# Reading a nanobody interface with a DUF2969 protein, swap by swap

The target is a DUF2969 domain-containing protein, and the sequence used here may be one domain of it. Its binding site combines a strand near the N-terminus with a helix near the C-terminus.

Target sequence: MSKKDKKIEIQILDAQVTVNGTKVDGYQLVIGKKIVGQIAELDSKFAVIKGEQVSGFYKNLDQAMGNIIEEYNLNR

Starting nanobody, 119 residues: QGQLVESGGGLVQPGGSLRLSCADAGSTSSTIMMAWYRQAPGKERELVARILSNGDIGYADFVKGRFTISRDNAKSTLYLQMNSLKPEDTAMYYCARLVINGRTAELYWGQGTRVTVSA

Here is the predicted structure of the unmutated complex.
Amino acid sequence: MSKKDKKIEIQILDAQVTVNGTKVDGYQLVIGKKIVGQIAELDSKFAVIKGEQVSGFYKNLDQAMGNIIEEYNLNR
Amino acid sequence: QGQLVESGGGLVQPGGSLRLSCADAGSTSSTIMMAWYRQAPGKERELVARILSNGDIGYADFVKGRFTISRDNAKSTLYLQMNSLKPEDTAMYYCARLVINGRTAELYWGQGTRVTVSA
Repeated sequence: MSKKDKKIEIQILDAQVTVNGTKVDGYQLVIGKKIVGQIAELDSKFAVIKGEQVSGFYKNLDQAMGNIIEEYNLNR
Repeated sequence: QGQLVESGGGLVQPGGSLRLSCADAGSTSSTIMMAWYRQAPGKERELVARILSNGDIGYADFVKGRFTISRDNAKSTLYLQMNSLKPEDTAMYYCARLVINGRTAELYWGQGTRVTVSA
């Protein structure tokens, strides 16, 4: 194992995501056993979901994931 | 196998400036974010600034306009210009890259460069 670069893997899983009580197709982002974020596909956009509510809209999955991961603590 | 090499850290007085550089020889079209994180003694690692693949830039609230992230695509180098430095900015600063590989995203970071701000 190299000590020069560190890596953490985030799994991107297809999931039903609840938005205001309605299940919508989307994704769960997982590190280890912990769900670190959820994204719903809404009207050609990608919505970051917090507590069943839309936190923000992004044009593509990459942008939505970037938002979730930038807030994640990397101490692992 | 990407490698991230941070440089430009050092000892500086309060109010001073430093420019951090990050050589990123492994950057690819799969890169969706580049970022600077820092870790102060006794604290958890925290985001300082980031650039998304679409060019969107974000800063942590504590930056308050003092730092500027930028990227020179021709040199594959990420920069952090730090102005008006304060003792609380003392930390190890890490460059990070987020990439997507199919159903996996991978966040990489280097060994860091030390910044010390003291009178």

Every structure and binding effect described here is a computed prediction, not a measurement. Residues are numbered sequentially along each chain, not by an antibody scheme.

In the starting model, the binder's CDR3 loop pairs backbone to backbone with target strand residues I8, I10 and I12, while CDR1, CDR2 and part of the framework face the helix. Each design makes its swaps in the running best, initially the starting nanobody, and is compared with it.

## 1. M33F+N54D

Binder M33 in CDR1 only grazes target G66 and E70, while N54 in CDR2 rests against target Q63. What does M33F+N54D do to binding?

It greatly improves predicted binding, and both swaps enter the running best. F33 lies against target G66, I69 and E70, and D54 hydrogen-bonds to Q63. Glycine has no side chain, so G66 plausibly leaves room on the helix for a broad ring. Because the swaps arrive together, neither can claim the gain alone.

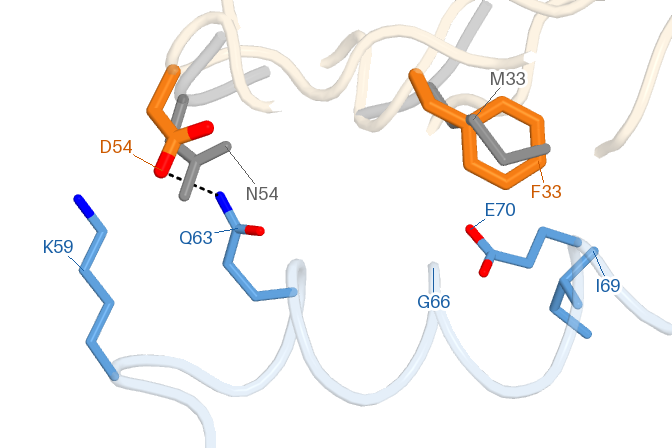
M33F+N54D beside target K59, Q63, G66, I69 and E70, with old side chains gray, new ones orange and target residues blue. Only one of the repeated predictions is pictured each time, with dashes for its possible hydrogen bonds; the text counts only contacts that most of the models share.

## 2. I32N+D54T

Binder I32 in CDR1 touches target D62, and D54 hydrogen-bonds to target Q63. Is I32N+D54T likely to strengthen binding?

No, it is predicted to weaken it, so the running best stays. Neither new residue holds a steady contact. The pose shifts, and framework hydrogen bonds to target E70, N73 and N75 disappear. One or both of the replaced residues may help seat the binder along the helix.

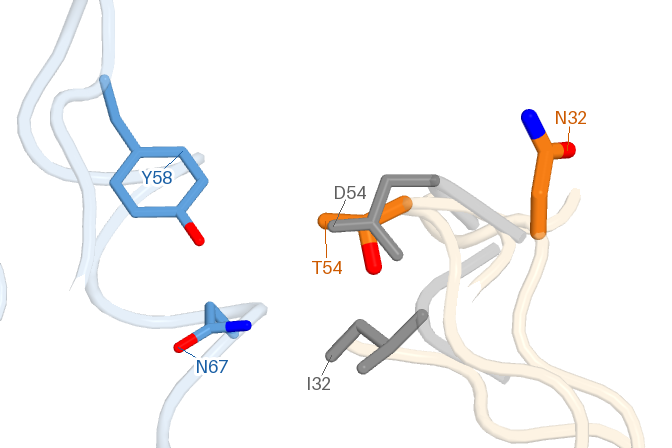
I32N+D54T near target Y58 and N67, with the old binder laid onto the new pose.

## 3. T104L+A105S

In the binder's CDR3, T104 skims target E9, I10 and I12, while A105 touches I10 and pairs with its backbone. Is T104L+A105S likely to hurt the interaction?

Yes, the modelled interaction suffers badly, and the pair is dropped. L104 contacts target E9, I10 and Q11, and S105 keeps alanine's contacts, but binder I100 loses target I12. Serine may put a hydroxyl in greasy surroundings, or losing the strand-friendly threonine may unsettle the loop. This design cannot separate the two.

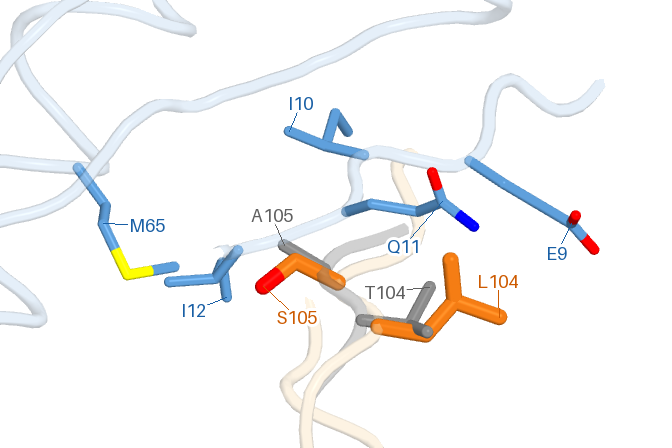
T104L+A105S with target E9, I10, Q11, I12 and M65.

## 4. A105L

Binder A105 offers target I10 a backbone hydrogen bond and just a methyl side chain. Where does A105L stand relative to the running best?

Far ahead in predicted binding, so it is carried forward. L105 keeps the backbone bond and reaches target I10, I12, L29 and M65. These residues form a hydrophobic patch between strands and helix, and leucine probably buries surface there that alanine is too short to cover.

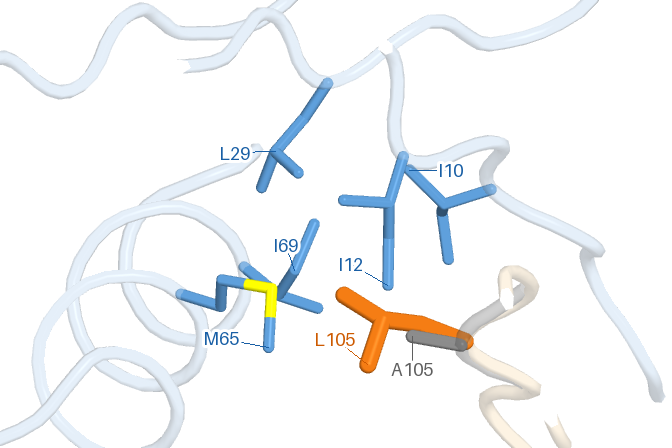
A105L with target I10, I12, L29, M65 and I69.

## 5. Y108E

Binder Y108, at the end of CDR3, leans on target K7. What happens to affinity when Y108E is introduced?

Predicted affinity holds about steady, and Y108 stays. Glutamate also leans on K7, but forms no salt bridge. Placing opposite charges side by side does not guarantee a gain, perhaps because water already satisfies both.

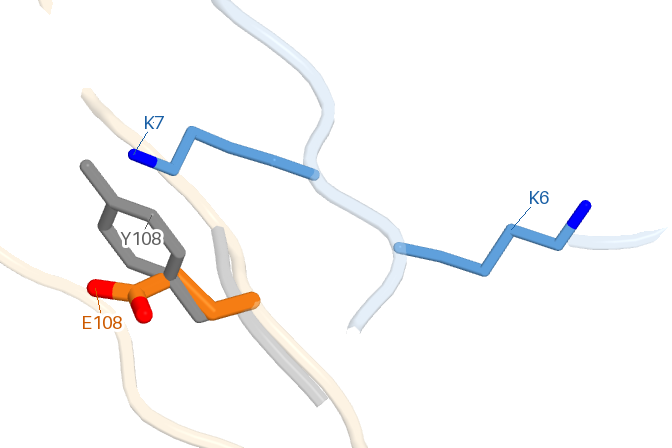
Y108E beside target K6 and K7.

## 6. F33L

In the running best, binder F33 covers target G66 and E70. After F33L, does the binder hold the target more or less avidly?

Less avidly, the prediction says, so F33 remains. Leucine touches G66 but loses E70, and a salt bridge between binder D54 and target K59 also goes. Hydrophobicity alone seems insufficient here, as the larger, flatter ring probably covers the helix better.

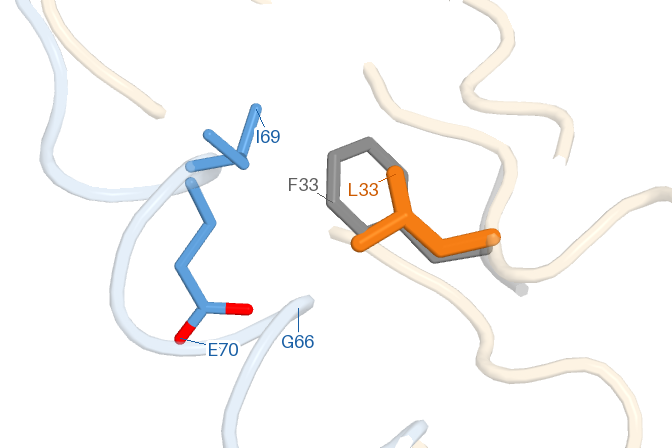
F33L with target G66, I69 and E70.

## 7. G102A

Binder G102 in CDR3 makes only glancing contact with target I12. What does G102A do to binding?

It has essentially no predicted effect and is not kept. Alanine is just as marginal against I12, and binder W109 loses its contact with target L74. The loop appears to accept a methyl group without finding a use for it.

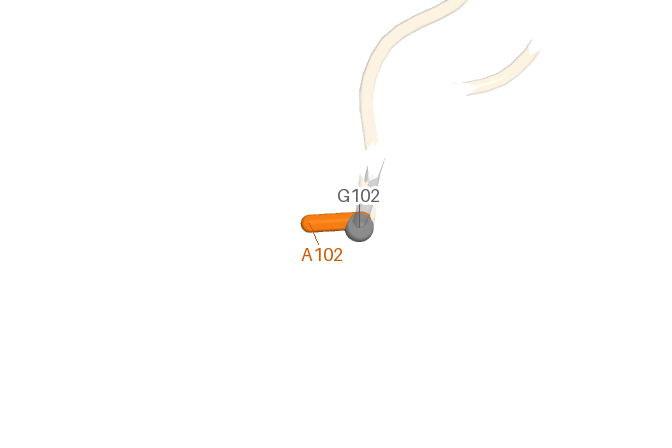
G102A, with no target residue close enough to be drawn.

## 8. F33H+R103Y

Binder F33 rests on target G66 and E70, while R103 in CDR3 hydrogen-bonds to the backbone of target I12 and forms a salt bridge with D14. Is F33H+R103Y likely to strengthen binding?

No, predicted binding is far weaker, and neither swap is kept. H33 hydrogen-bonds to E70 but leaves G66. Y103 preserves backbone pairing with I12 but loses the salt bridge, and polar contacts along the helix also disappear. Poorer helix coverage and the missing positive charge could both contribute.

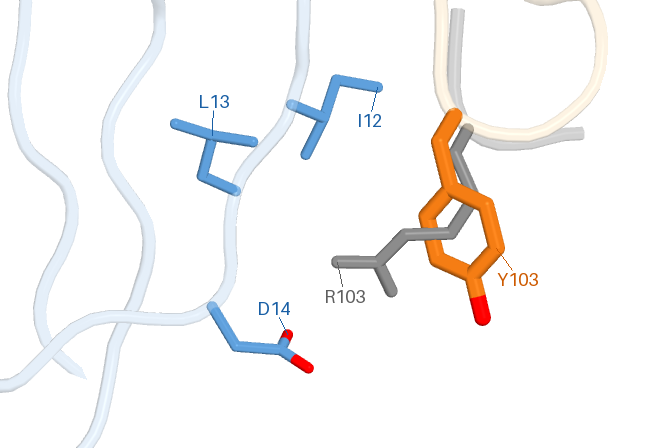
R103Y with target I12, L13 and D14.

## 9. D54E+N101K

Binder D54 has a salt bridge to target K59 and a hydrogen bond to Q63, whereas N101 in CDR3 has no steady partner. Is D54E+N101K likely to hurt the interaction?

No, the computed interaction stays about the same, and the running best is unchanged. E54 keeps the Q63 bond without the salt bridge, and K101 finds no lasting contact. This suggests that the bridge to K59 is dispensable.

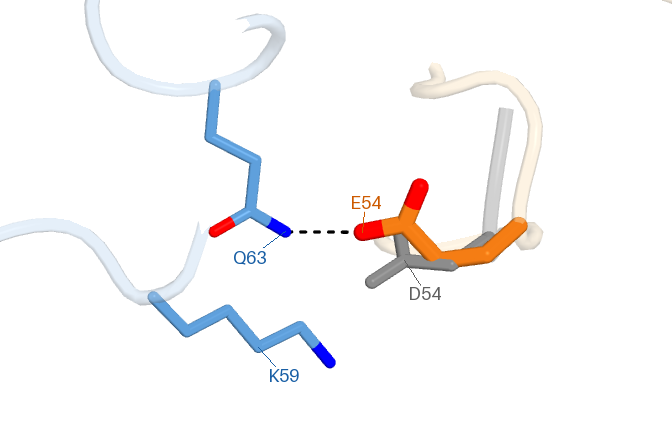
D54E beside target K59 and Q63.

## 10. D54A+L98P

Binder D54 engages target K59 and Q63, and L98, near the base of CDR3, sits against target I69. Where does D54A+L98P stand relative to the running best?

Far behind in the predictions, and it is discarded. The complex cannot be modelled reliably, so there are no new contacts to interpret. Proline restricts the backbone and lacks an amide hydrogen, which could distort CDR3, but alanine also removes the polar group at 54, and the blame cannot be assigned.

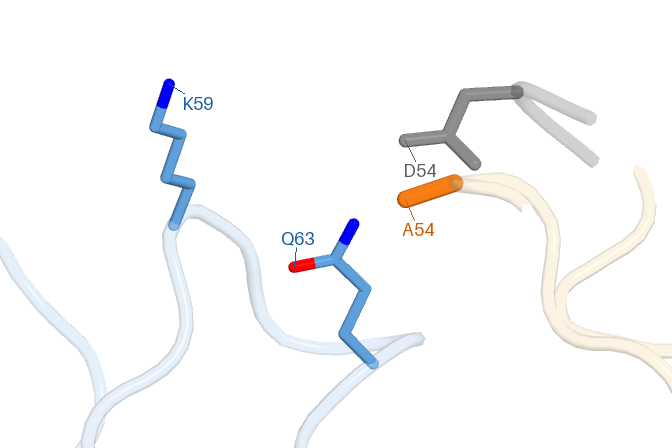
D54A beside target K59 and Q63.

## 11. L52I

Binder L52 in CDR2 touches target Q63. What happens to affinity with L52I?

Expected affinity hardly moves, and L52 stays. Isoleucine touches Q63 as well. The two side chains share their size and hydrophobicity, and this contact seems loose enough to accept either branching pattern.

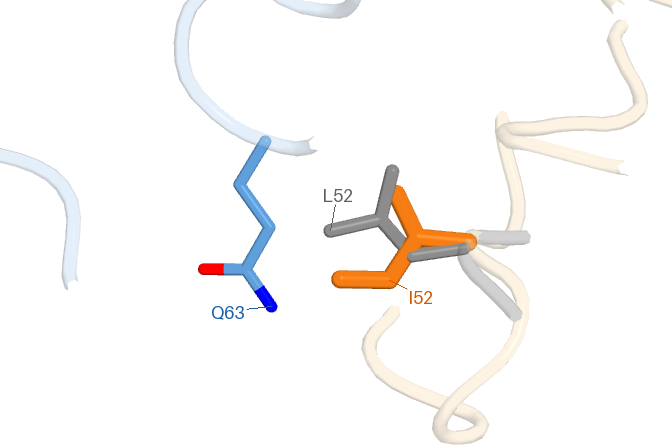
L52I beside target Q63.

## 12. L98T

Binder L98 meets the target helix at I69. After L98T, does the binder hold on more or less avidly?

More avidly, according to the prediction, and this design becomes the running best. T98 still meets I69. Binder I32, F33 and Y37 gain contacts with target M65, I69 and N73, respectively, although others lapse, including binder E44's hydrogen bond to N73. The smaller residue may let its neighbors settle against the helix.

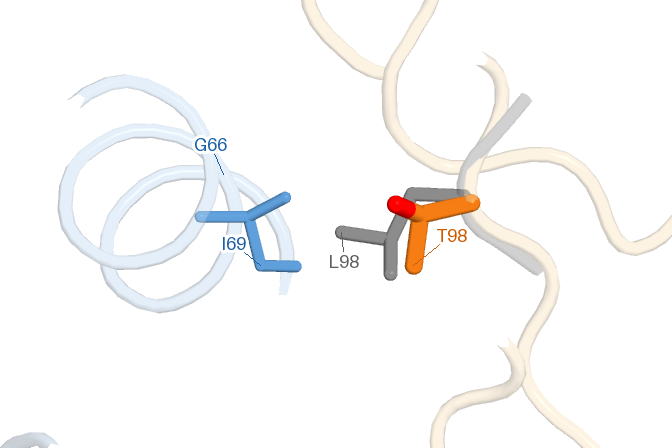
L98T with target G66 and I69.

## 13. L107D

Binder L107 in CDR3 pairs with the backbone of target I8 and nestles among I8, I10, I69 and Y72. What does L107D do to binding?

Predicted binding is about the same, and L107 is retained. Aspartate keeps the backbone pairing and gives up the hydrophobic contacts, but gains a salt bridge and a backbone hydrogen bond with target R76. The new polar contacts may offset the lost packing.

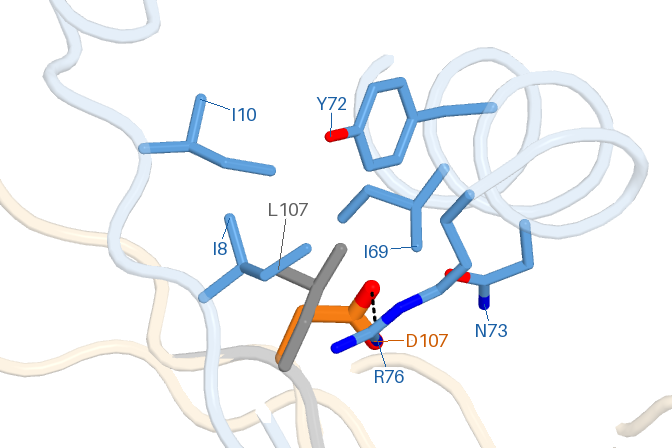
L107D with target I8, I10, I69, Y72, N73 and R76.

## 14. E106I

Binder E106 in CDR3 lies against target K7, close to the like charge of target E9. Is E106I likely to strengthen binding?

No, it is predicted to be neutral and is not adopted. Isoleucine keeps the K7 contact and removes the like-charge pairing. Any repulsion from E9 may have been weak, or balanced by attraction to K7.

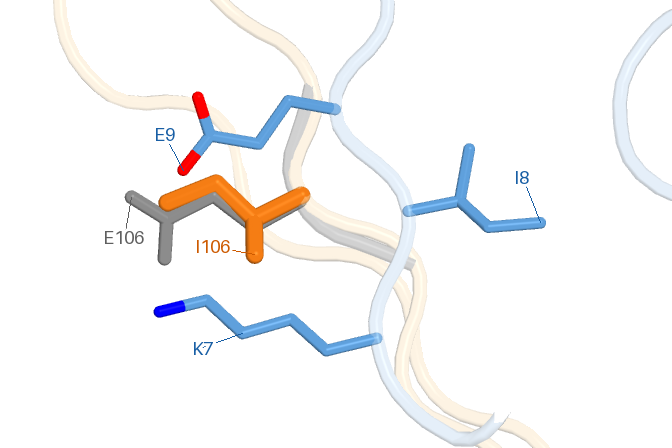
E106I with target K7, I8 and E9.

## 15. A96H

Binder A96, at the start of CDR3, scarcely reaches target N73. Is A96H likely to hurt the interaction?

No, the modelled interaction is much the same, and A96 stays. Binder H96 and Y37 both hydrogen-bond to N73, but binder R45 loses contacts with target L74 and R76, and binder W109 leaves R76. Gains and losses around the end of the helix seem to cancel.

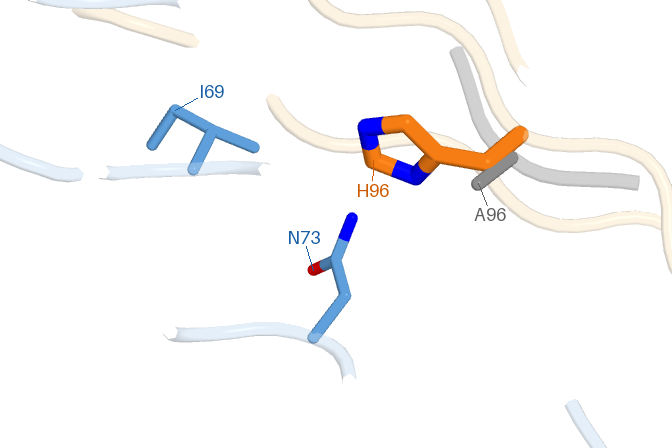
A96H with target I69 and N73.

## 16. F33N

Binder F33 now spans target G66, I69 and E70. Where does F33N stand relative to the running best?

Far behind in predicted binding, so F33 is kept. Asparagine only brushes G66 and E70, and binder Y37 and L47 lose their hold on E70 too. Together with F33L, this single swap suggests that the ring both covers the helix and supports the contacts around it.

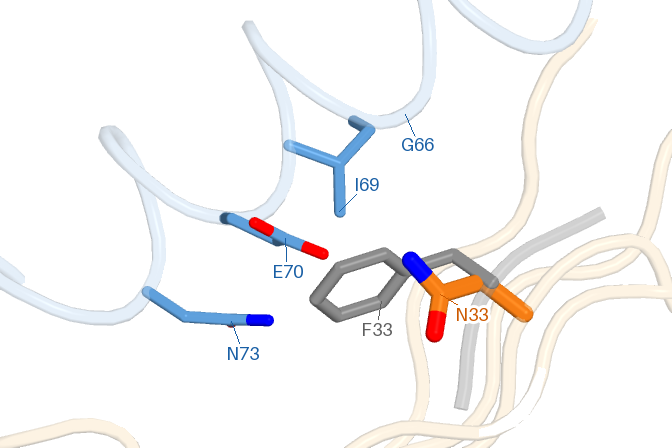
F33N with target G66, I69, E70 and N73.

## 17. D54E

In the running best, binder D54 touches and hydrogen-bonds to target Q63. What happens to affinity when D54E is introduced alone?

Computed affinity stays roughly level, and D54 remains. The longer glutamate trades Q63 for a salt bridge with target K59 and a hydrogen bond to N60, while binder L52 and S53 pick up Q63. This polar edge appears to allow several comparable arrangements.

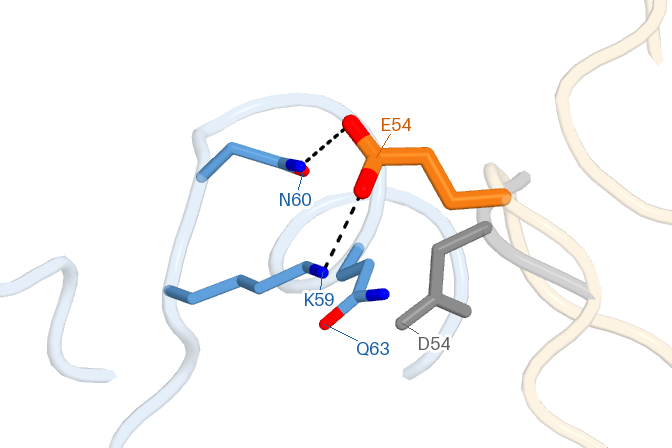
D54E with target K59, N60 and Q63.

## What this target wants from a binder

The best design of the series carries M33F+N54D+L98T+A105L. It ranks far above the start in predicted binding, and its interface is modelled with confidence.

Final sequence: QGQLVESGGGLVQPGGSLRLSCADAGSTSSTIFMAWYRQAPGKERELVARILSDGDIGYADFVKGRFTISRDNAKSTLYLQMNSLKPEDTAMYYCARTVINGRTLELYWGQGTRVTVSA

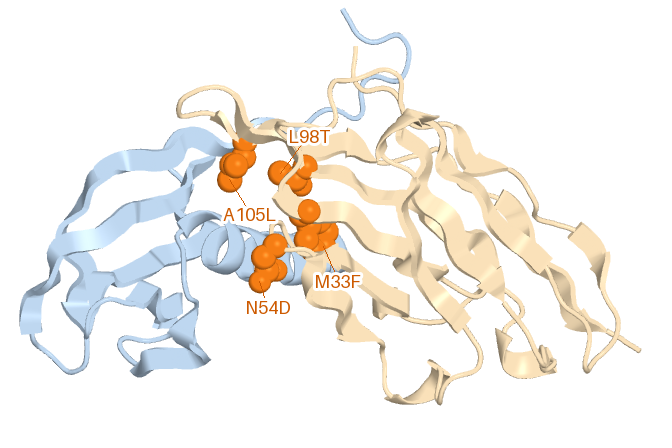
The whole final complex, with the target pale blue, the binder pale orange and the side chains that differ from the start as orange spheres.

Along the target strand, the predictions favor a CDR3 whose positions 103, 105 and 107 pair with the backbones of target I12, I10 and I8. They strongly prefer leucine to alanine at binder 105, where it reaches the hydrophobic patch of target I10, I12, L29 and M65. Binder R103 adds a salt bridge to target D14, though its value is never tested alone.

Along the helix, they favor phenylalanine at binder 33, over target G66, I69 and E70, and the compact threonine over leucine at binder 98. Binder Y37, L47 and R50 also surround target E70, and either acidic residue serves at binder 54. The swaps tried at binder 52, 96, 101, 102, 106, 107 and 108 make little predicted difference, even when they add a hydrogen bond or salt bridge.

The clearest thing to avoid is a smaller or more polar side chain at binder 33. The predictions also disfavor I32N+D54T and, more strongly, T104L+A105S, F33H+R103Y and D54A+L98P, each judged only as a pair. Overall, they favor a binder that preserves the strand pairing and fits well-sized side chains against the target's nonpolar surfaces.